# A nanobody against a Serratia DUF1493 family protein

The binder covers an acidic, partly helical surface of a DUF1493 family protein from Serratia, where aspartates and glutamates lie among aromatic side chains and neighbouring loops. It is a nanobody of 113 residues, with binding loops CDR1, CDR2 and CDR3.

Target sequence: MDDIDNAVFKLIQEHSPYGDKRPITKETDFRSDLRMIWEDVNDMMGEYFEKFHIEPGEYELVTYFPKQQPLRPILHLFGVAKAEPPPKLTAGMLVESAKAGRWLY

Starting binder: QVQLVESGGGLVQPGRSLRLSCAASGYGRRIYYMAWYRQAPGKQRELVASIFSNGSTNYADSVKGRFTISRDNGKNTVYLQMNSLKPEDTAVYYCNVGWGLYWGQGTQVTVSS

Predicted complex (target, then binder):
Amino acid sequence: MDDIDNAVFKLIQEHSPYGDKRPITKETDFRSDLRMIWEDVNDMMGEYFEKFHIEPGEYELVTYFPKQQPLRPILHLFGVAKAEPPPKLTAGMLVESAKAGRWLY
Amino acid sequence: QVQLVESGGGLVQPGRSLRLSCAASGYGRRIYYMAWYRQAPGKQRELVASIFSNGSTNYADSVKGRFTISRDNGKNTVYLQMNSLKPEDTAVYYCNVGWGLYWGQGTQVTVSS
Repeated sequence: MDDIDNAVFKLIQEHSPYGDKRPITKETDFRSDLRMIWEDVNDMMGEYFEKFHIEPGEYELVTYFPKQQPLRPILHLFGVAKAEPPPKLTAGMLVESAKAGRWLY
Repeated sequence: QVQLVESGGGLVQPGRSLRLSCAASGYGRRIYYMAWYRQAPGKQRELVASIFSNGSTNYADSVKGRFTISRDNGKNTVYLQMNSLKPEDTAVYYCNVGWGLYWGQGTQVTVSS
């Protein structure tokens, strides 16, 4: 594990609600594995882009934490809306983008 | 409630200058990223300039050397100094906080003789 991997994982650990009780791997998903909410992920990503001097490119938080649709619960009751899960935002994505100096995804 | 208030737009002749301001309030957290975007009629919105809380900046190629972004962290305010304005700079300019999270209502800049 190189210095960039360790530095990114340390930043993630500092924002994780589990602290060091759940180790960070490249597969760690911030929503499902760390149960992070939108606001805390946004703060972590802000610190991440700044600390590692990463060009954000096309990064948008709503890609990974989309806003709720107001009619979705009604459509689900009728079996009409089966929403695809949003893409994962993972520690590996942060590591690779830090190595590249730009958001890759 | 987050509010972004833009000001400083207007009608100017080519070669003149304008200074845009955007004050953010109600955010409640550290604002790591502030940016100016613009949208001309019939075109997609494009990044003009961005600034991180540590002062790091980025500019679109079309404005480098003419525009300067700056911020006052104590006031959560971002500025865009626009020098040597060209007709191609005509657009609505939007303030953005948080990589698309919050947007201002926009301020019109028109460069015409």

All structures and effects on binding described here are computed predictions, not laboratory measurements. Residues are numbered sequentially along each chain, not by an antibody scheme. Each mutant is made from the best design so far, called the reference, and compared with it.

## CDR2 and CDR1 along the acidic helix and adjoining loop

Problem: Should the S56R mutant bind better or worse than the starting design?

Solution: It is predicted to bind better, and becomes the reference. Serine at this CDR2 position has no lasting contact, whereas arginine hydrogen-bonds to the backbone of target F49 and I54 and rests against H53. Its length probably brings its donor groups within reach of the helix end.

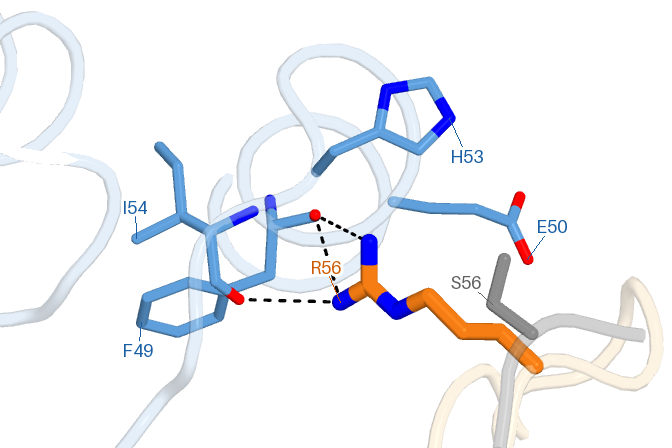
S56R is shown with the old side chain in gray, the new one in orange, and target F49, E50, H53 and I54 in blue. Throughout, dashed lines are the polar contacts of just the one model drawn; the text counts only contacts that most of the models share.

Problem: Would you keep the R29E mutant or drop it?

Solution: Drop it; predicted binding suffers. In CDR1, R29 forms salt bridges with target D40 and D43, lies against E39 and hydrogen-bonds to its backbone. Glutamate retains only the packing, and its negative charge is probably unwelcome among these acids.

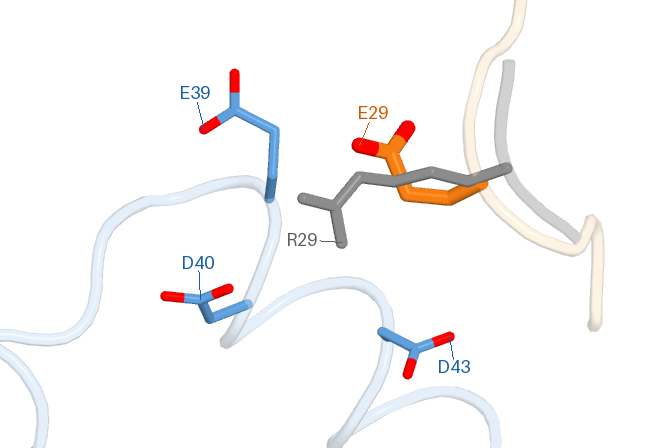
R29E is shown with target E39, D40 and D43.

Problem: Does F52Y improve recognition of the target?

Solution: No, modelled recognition worsens. F52 in CDR2 sits against target F49, E50 and P56. Tyrosine loses the P56 contact, and binder R56 loses its hydrogen bonds to the target backbone, suggesting that making room for the hydroxyl disturbs the loop.

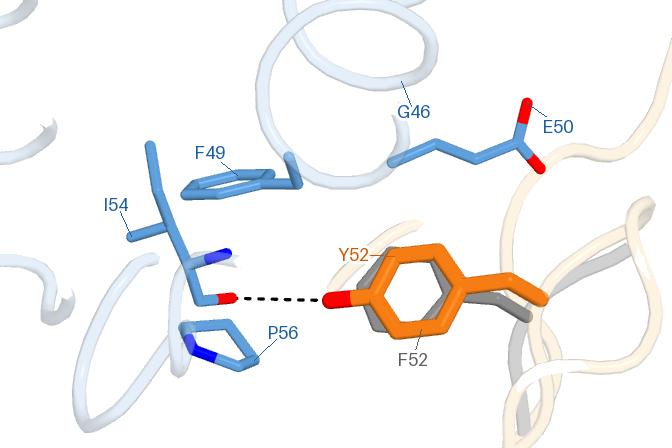
F52Y is shown with target G46, F49, E50, I54 and P56.

Problem: How does the S53N mutant compare with the reference in affinity?

Solution: Its predicted affinity is a close match, and S53 stays. This CDR2 position still hydrogen-bonds to target E50, now through its backbone. Binder R30 loses its salt bridge to the same glutamate at no apparent net cost.

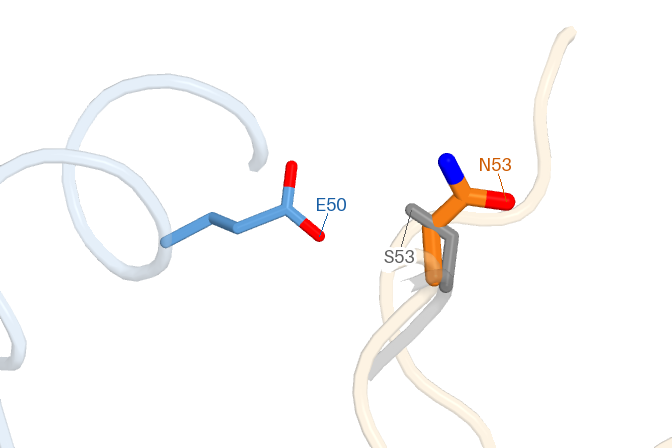
S53N is shown with target E50.

Problem: Is R56N a favourable change for binding?

Solution: No, it is predicted to be unfavourable. Asparagine only grazes target H53 and lacks arginine's hydrogen bonds to the F49 and I54 backbone. It can donate such bonds, but is probably too short to do so here.

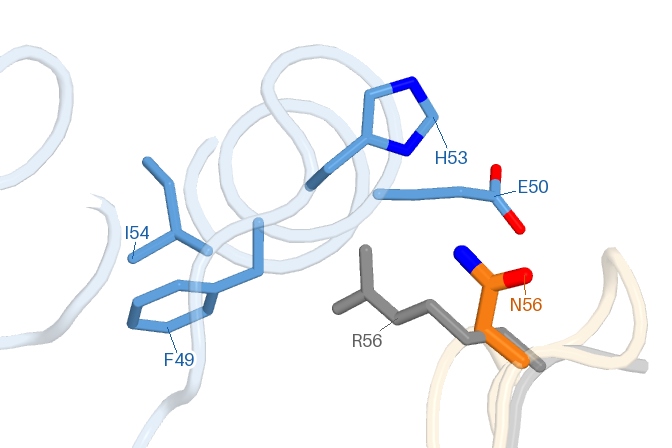
R56N is shown with target F49, E50, H53 and I54.

Problem: Does the F52R mutant bind more tightly than the reference?

Solution: No, it is expected to bind far less tightly. The mutant cannot be placed reliably on the target, so its contacts are unknown. A charged group may be poorly tolerated where phenylalanine meets target F49 and P56, even with E50 nearby.

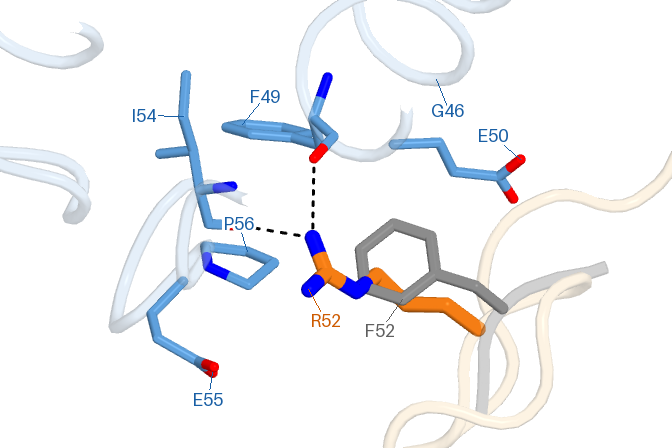
F52R is shown with target G46, F49, E50, I54, E55 and P56.

Problem: Should the R56K mutant bind better or worse than the reference?

Solution: It is predicted to bind worse. Lysine makes a salt bridge with target E55 but gives up the bonds to the F49 and I54 backbone and the packing against H53. Positive charge alone seems a poor replacement for arginine's broad, branched hydrogen-bonding group.

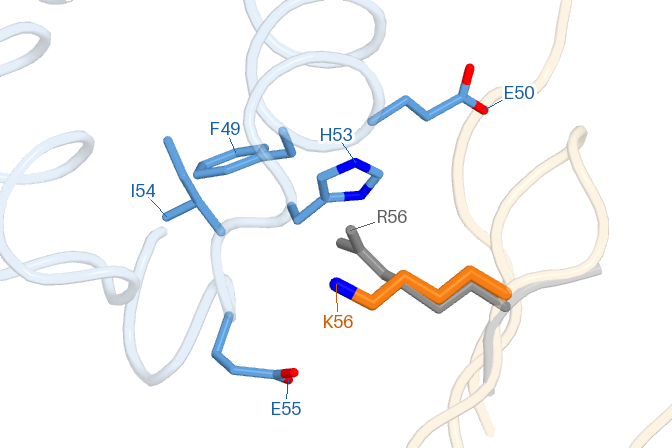
R56K is shown with target F49, E50, H53, I54 and E55.

Problem: Is the Y32R mutant one to keep or to drop?

Solution: Drop it; computed binding weakens. Y32 in CDR1 lies over target D43, G46 and E47. Arginine loses D43 and pairs with target E50, while binder R30 loses its own bridge there. The salt bridge thus merely changes hands, which may not repay the loss of a flat ring against the helix.

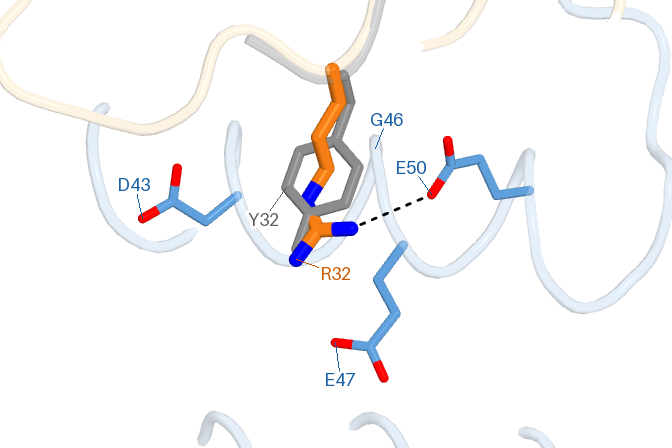
Y32R is shown with target D43, G46, E47 and E50.

## CDR3 and CDR1 around target W38 and N42

Problem: Does Y102D improve recognition of the target?

Solution: No, predicted recognition declines. Y102 in CDR3 leans on target W38, whereas aspartate finds no stable partner. A short, charged side chain is probably a poor substitute for a ring beside tryptophan.

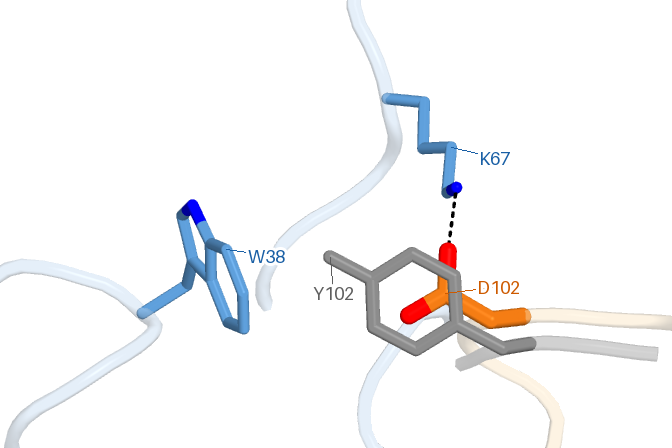
Y102D is shown with target W38 and K67.

Problem: How does the affinity of the Y27S mutant compare with that of the reference?

Solution: The two are predicted to be about equal, and Y27 stays. This CDR1 tyrosine hydrogen-bonds to target N42, while serine makes no persistent contact, so the bond appears dispensable.

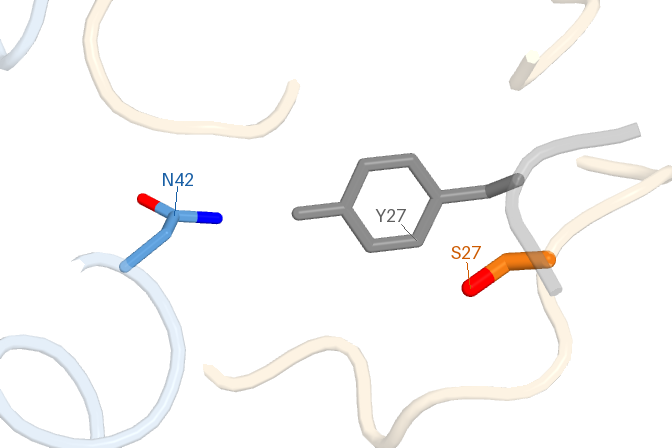
Y27S is shown with target N42.

Problem: Is Y27L a favourable substitution?

Solution: No, the prediction is unfavourable. Like serine, leucine loses the bond to target N42 and gains no steady contact. The contacts do not explain why it fares worse than serine.

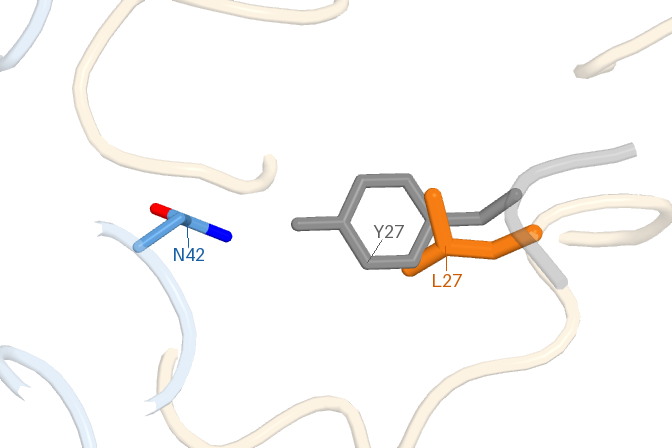
Y27L is shown with target N42.

Problem: Does the L101A mutant bind more tightly than the reference?

Solution: Yes, it is predicted to bind more tightly, and L101A joins S56R in the reference. Leucine in CDR3 touches target W38; alanine instead hydrogen-bonds through its backbone to target K67. The smaller side chain may let the loop settle more comfortably.

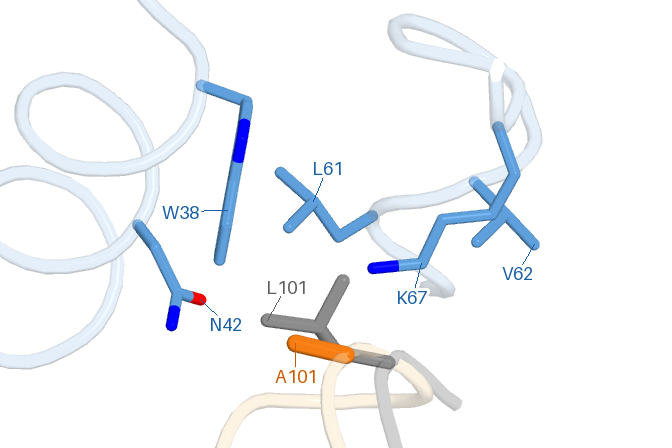
L101A is shown with target W38, N42, L61, V62 and K67.

Problem: Should the R29L mutant bind better or worse than the reference?

Solution: It is expected to bind far worse. Leucine contacts target W38, E39 and N42, but loses the salt bridges to D40 and D43 and the bond to the E39 backbone. As with R29E, packing apparently cannot replace arginine's polar interactions.

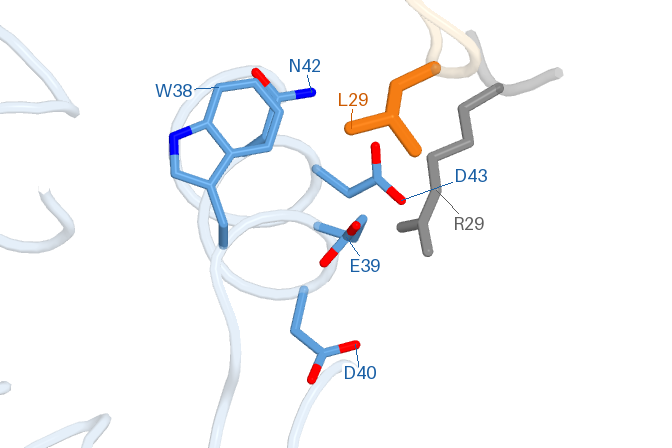
R29L is shown with target W38, E39, D40, N42 and D43.

Problem: Would you keep the G98Q mutant or drop it?

Solution: Either way; predicted binding hardly shifts, and G98 stays. Glycine in CDR3 only brushes target N42 and L61. Glutamine packs against N42, but binder R29 stops packing against target D43, so gain and loss may cancel.

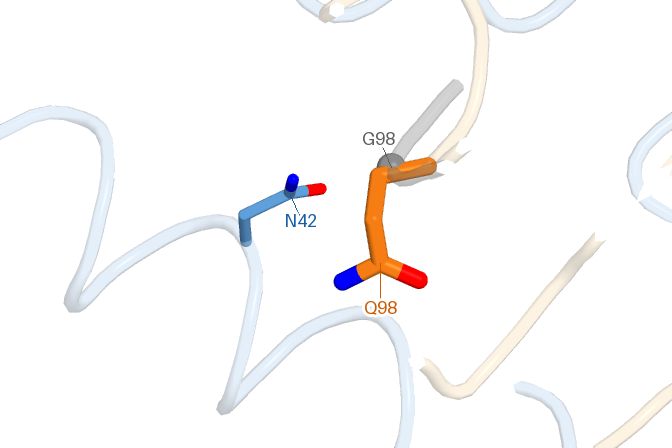
G98Q is shown with target N42.

## The binder around target E50

Problem: Does F52M improve recognition of the target?

Solution: Yes, modelled recognition improves greatly, and F52M enters the reference. Of phenylalanine's contacts with target F49, E50 and P56, methionine keeps only E50. Elsewhere, binder Y32 gains packing against target E50, while target N42 gains a hydrogen bond with the binder's G98 backbone and contact with its W99. Binder Y27 loses its bond to target N42, and binder R29 its packing against target D43. A flexible, nonpolar side chain may allow the whole binder to seat better.

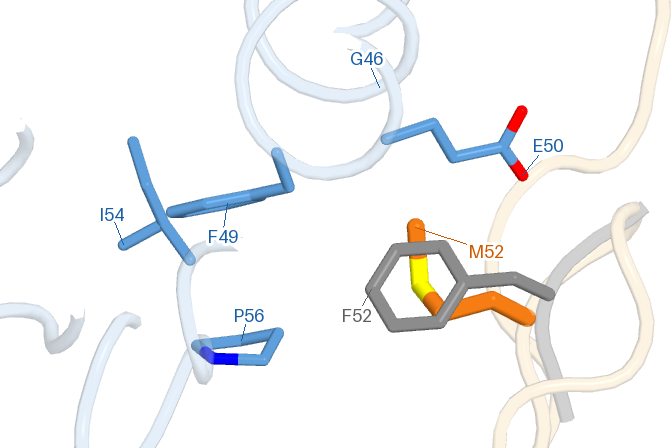
F52M is shown with target G46, F49, E50, I54 and P56.

Problem: How does the R30H mutant compare with the reference in affinity?

Solution: Its computed affinity is much the same, and R30 stays. Histidine in CDR1 gives up the salt bridge with target E50 and only skims D43. As with S53N, that bridge seems to matter little.

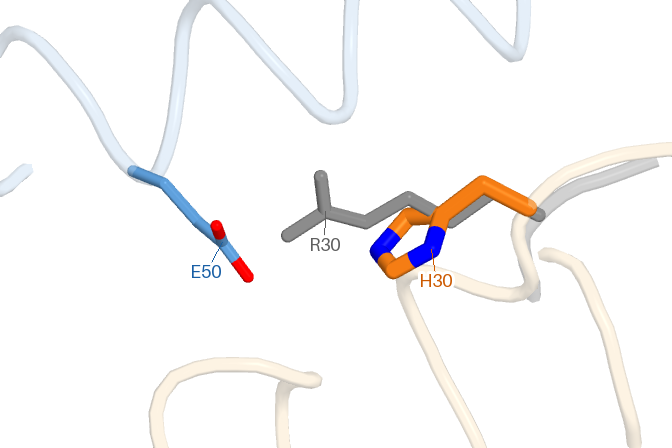
R30H is shown with target E50.

## The whole interface

The best design is S56R+L101A+F52M. It is predicted to bind far better than the start, and its interface is modelled with confidence.

Final binder: QVQLVESGGGLVQPGRSLRLSCAASGYGRRIYYMAWYRQAPGKQRELVASIMSNGRTNYADSVKGRFTISRDNGKNTVYLQMNSLKPEDTAVYYCNVGWGAYWGQGTQVTVSS

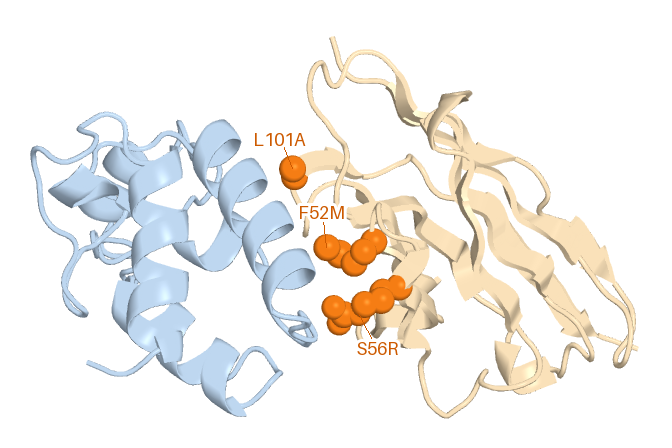
The final complex is shown with the target in pale blue, the binder in pale orange, and the side chains changed by S56R+L101A+F52M as orange spheres.

The predictions favour a binder arginine near each end of the target's acidic helix. R29 pairs with target D40 and D43, while R56 bonds to the backbone of target F49 and I54 and, in the final design, also pairs with E55. Binder aromatics supply much of the packing: Y32 over target G46 and E47, and Y102 against target W38. Binder W99 lies against target N42, G46, F49, P56 and Y59, though no mutant tests it. Binder S53 and N54 hydrogen-bond to target E50.

The predictions also favour flexible, nonpolar methionine at binder position 52 and small alanine at 101, which in the final design touches target W38 rather than K67. Binder positions 27, 30, 53 and 98 tolerate serine, histidine, asparagine and glutamine, respectively. The changes to avoid are glutamate or leucine at 29, tyrosine or arginine at 52, shorter side chains at 56, charged replacements for the rings at 32 and 102, and leucine at 27.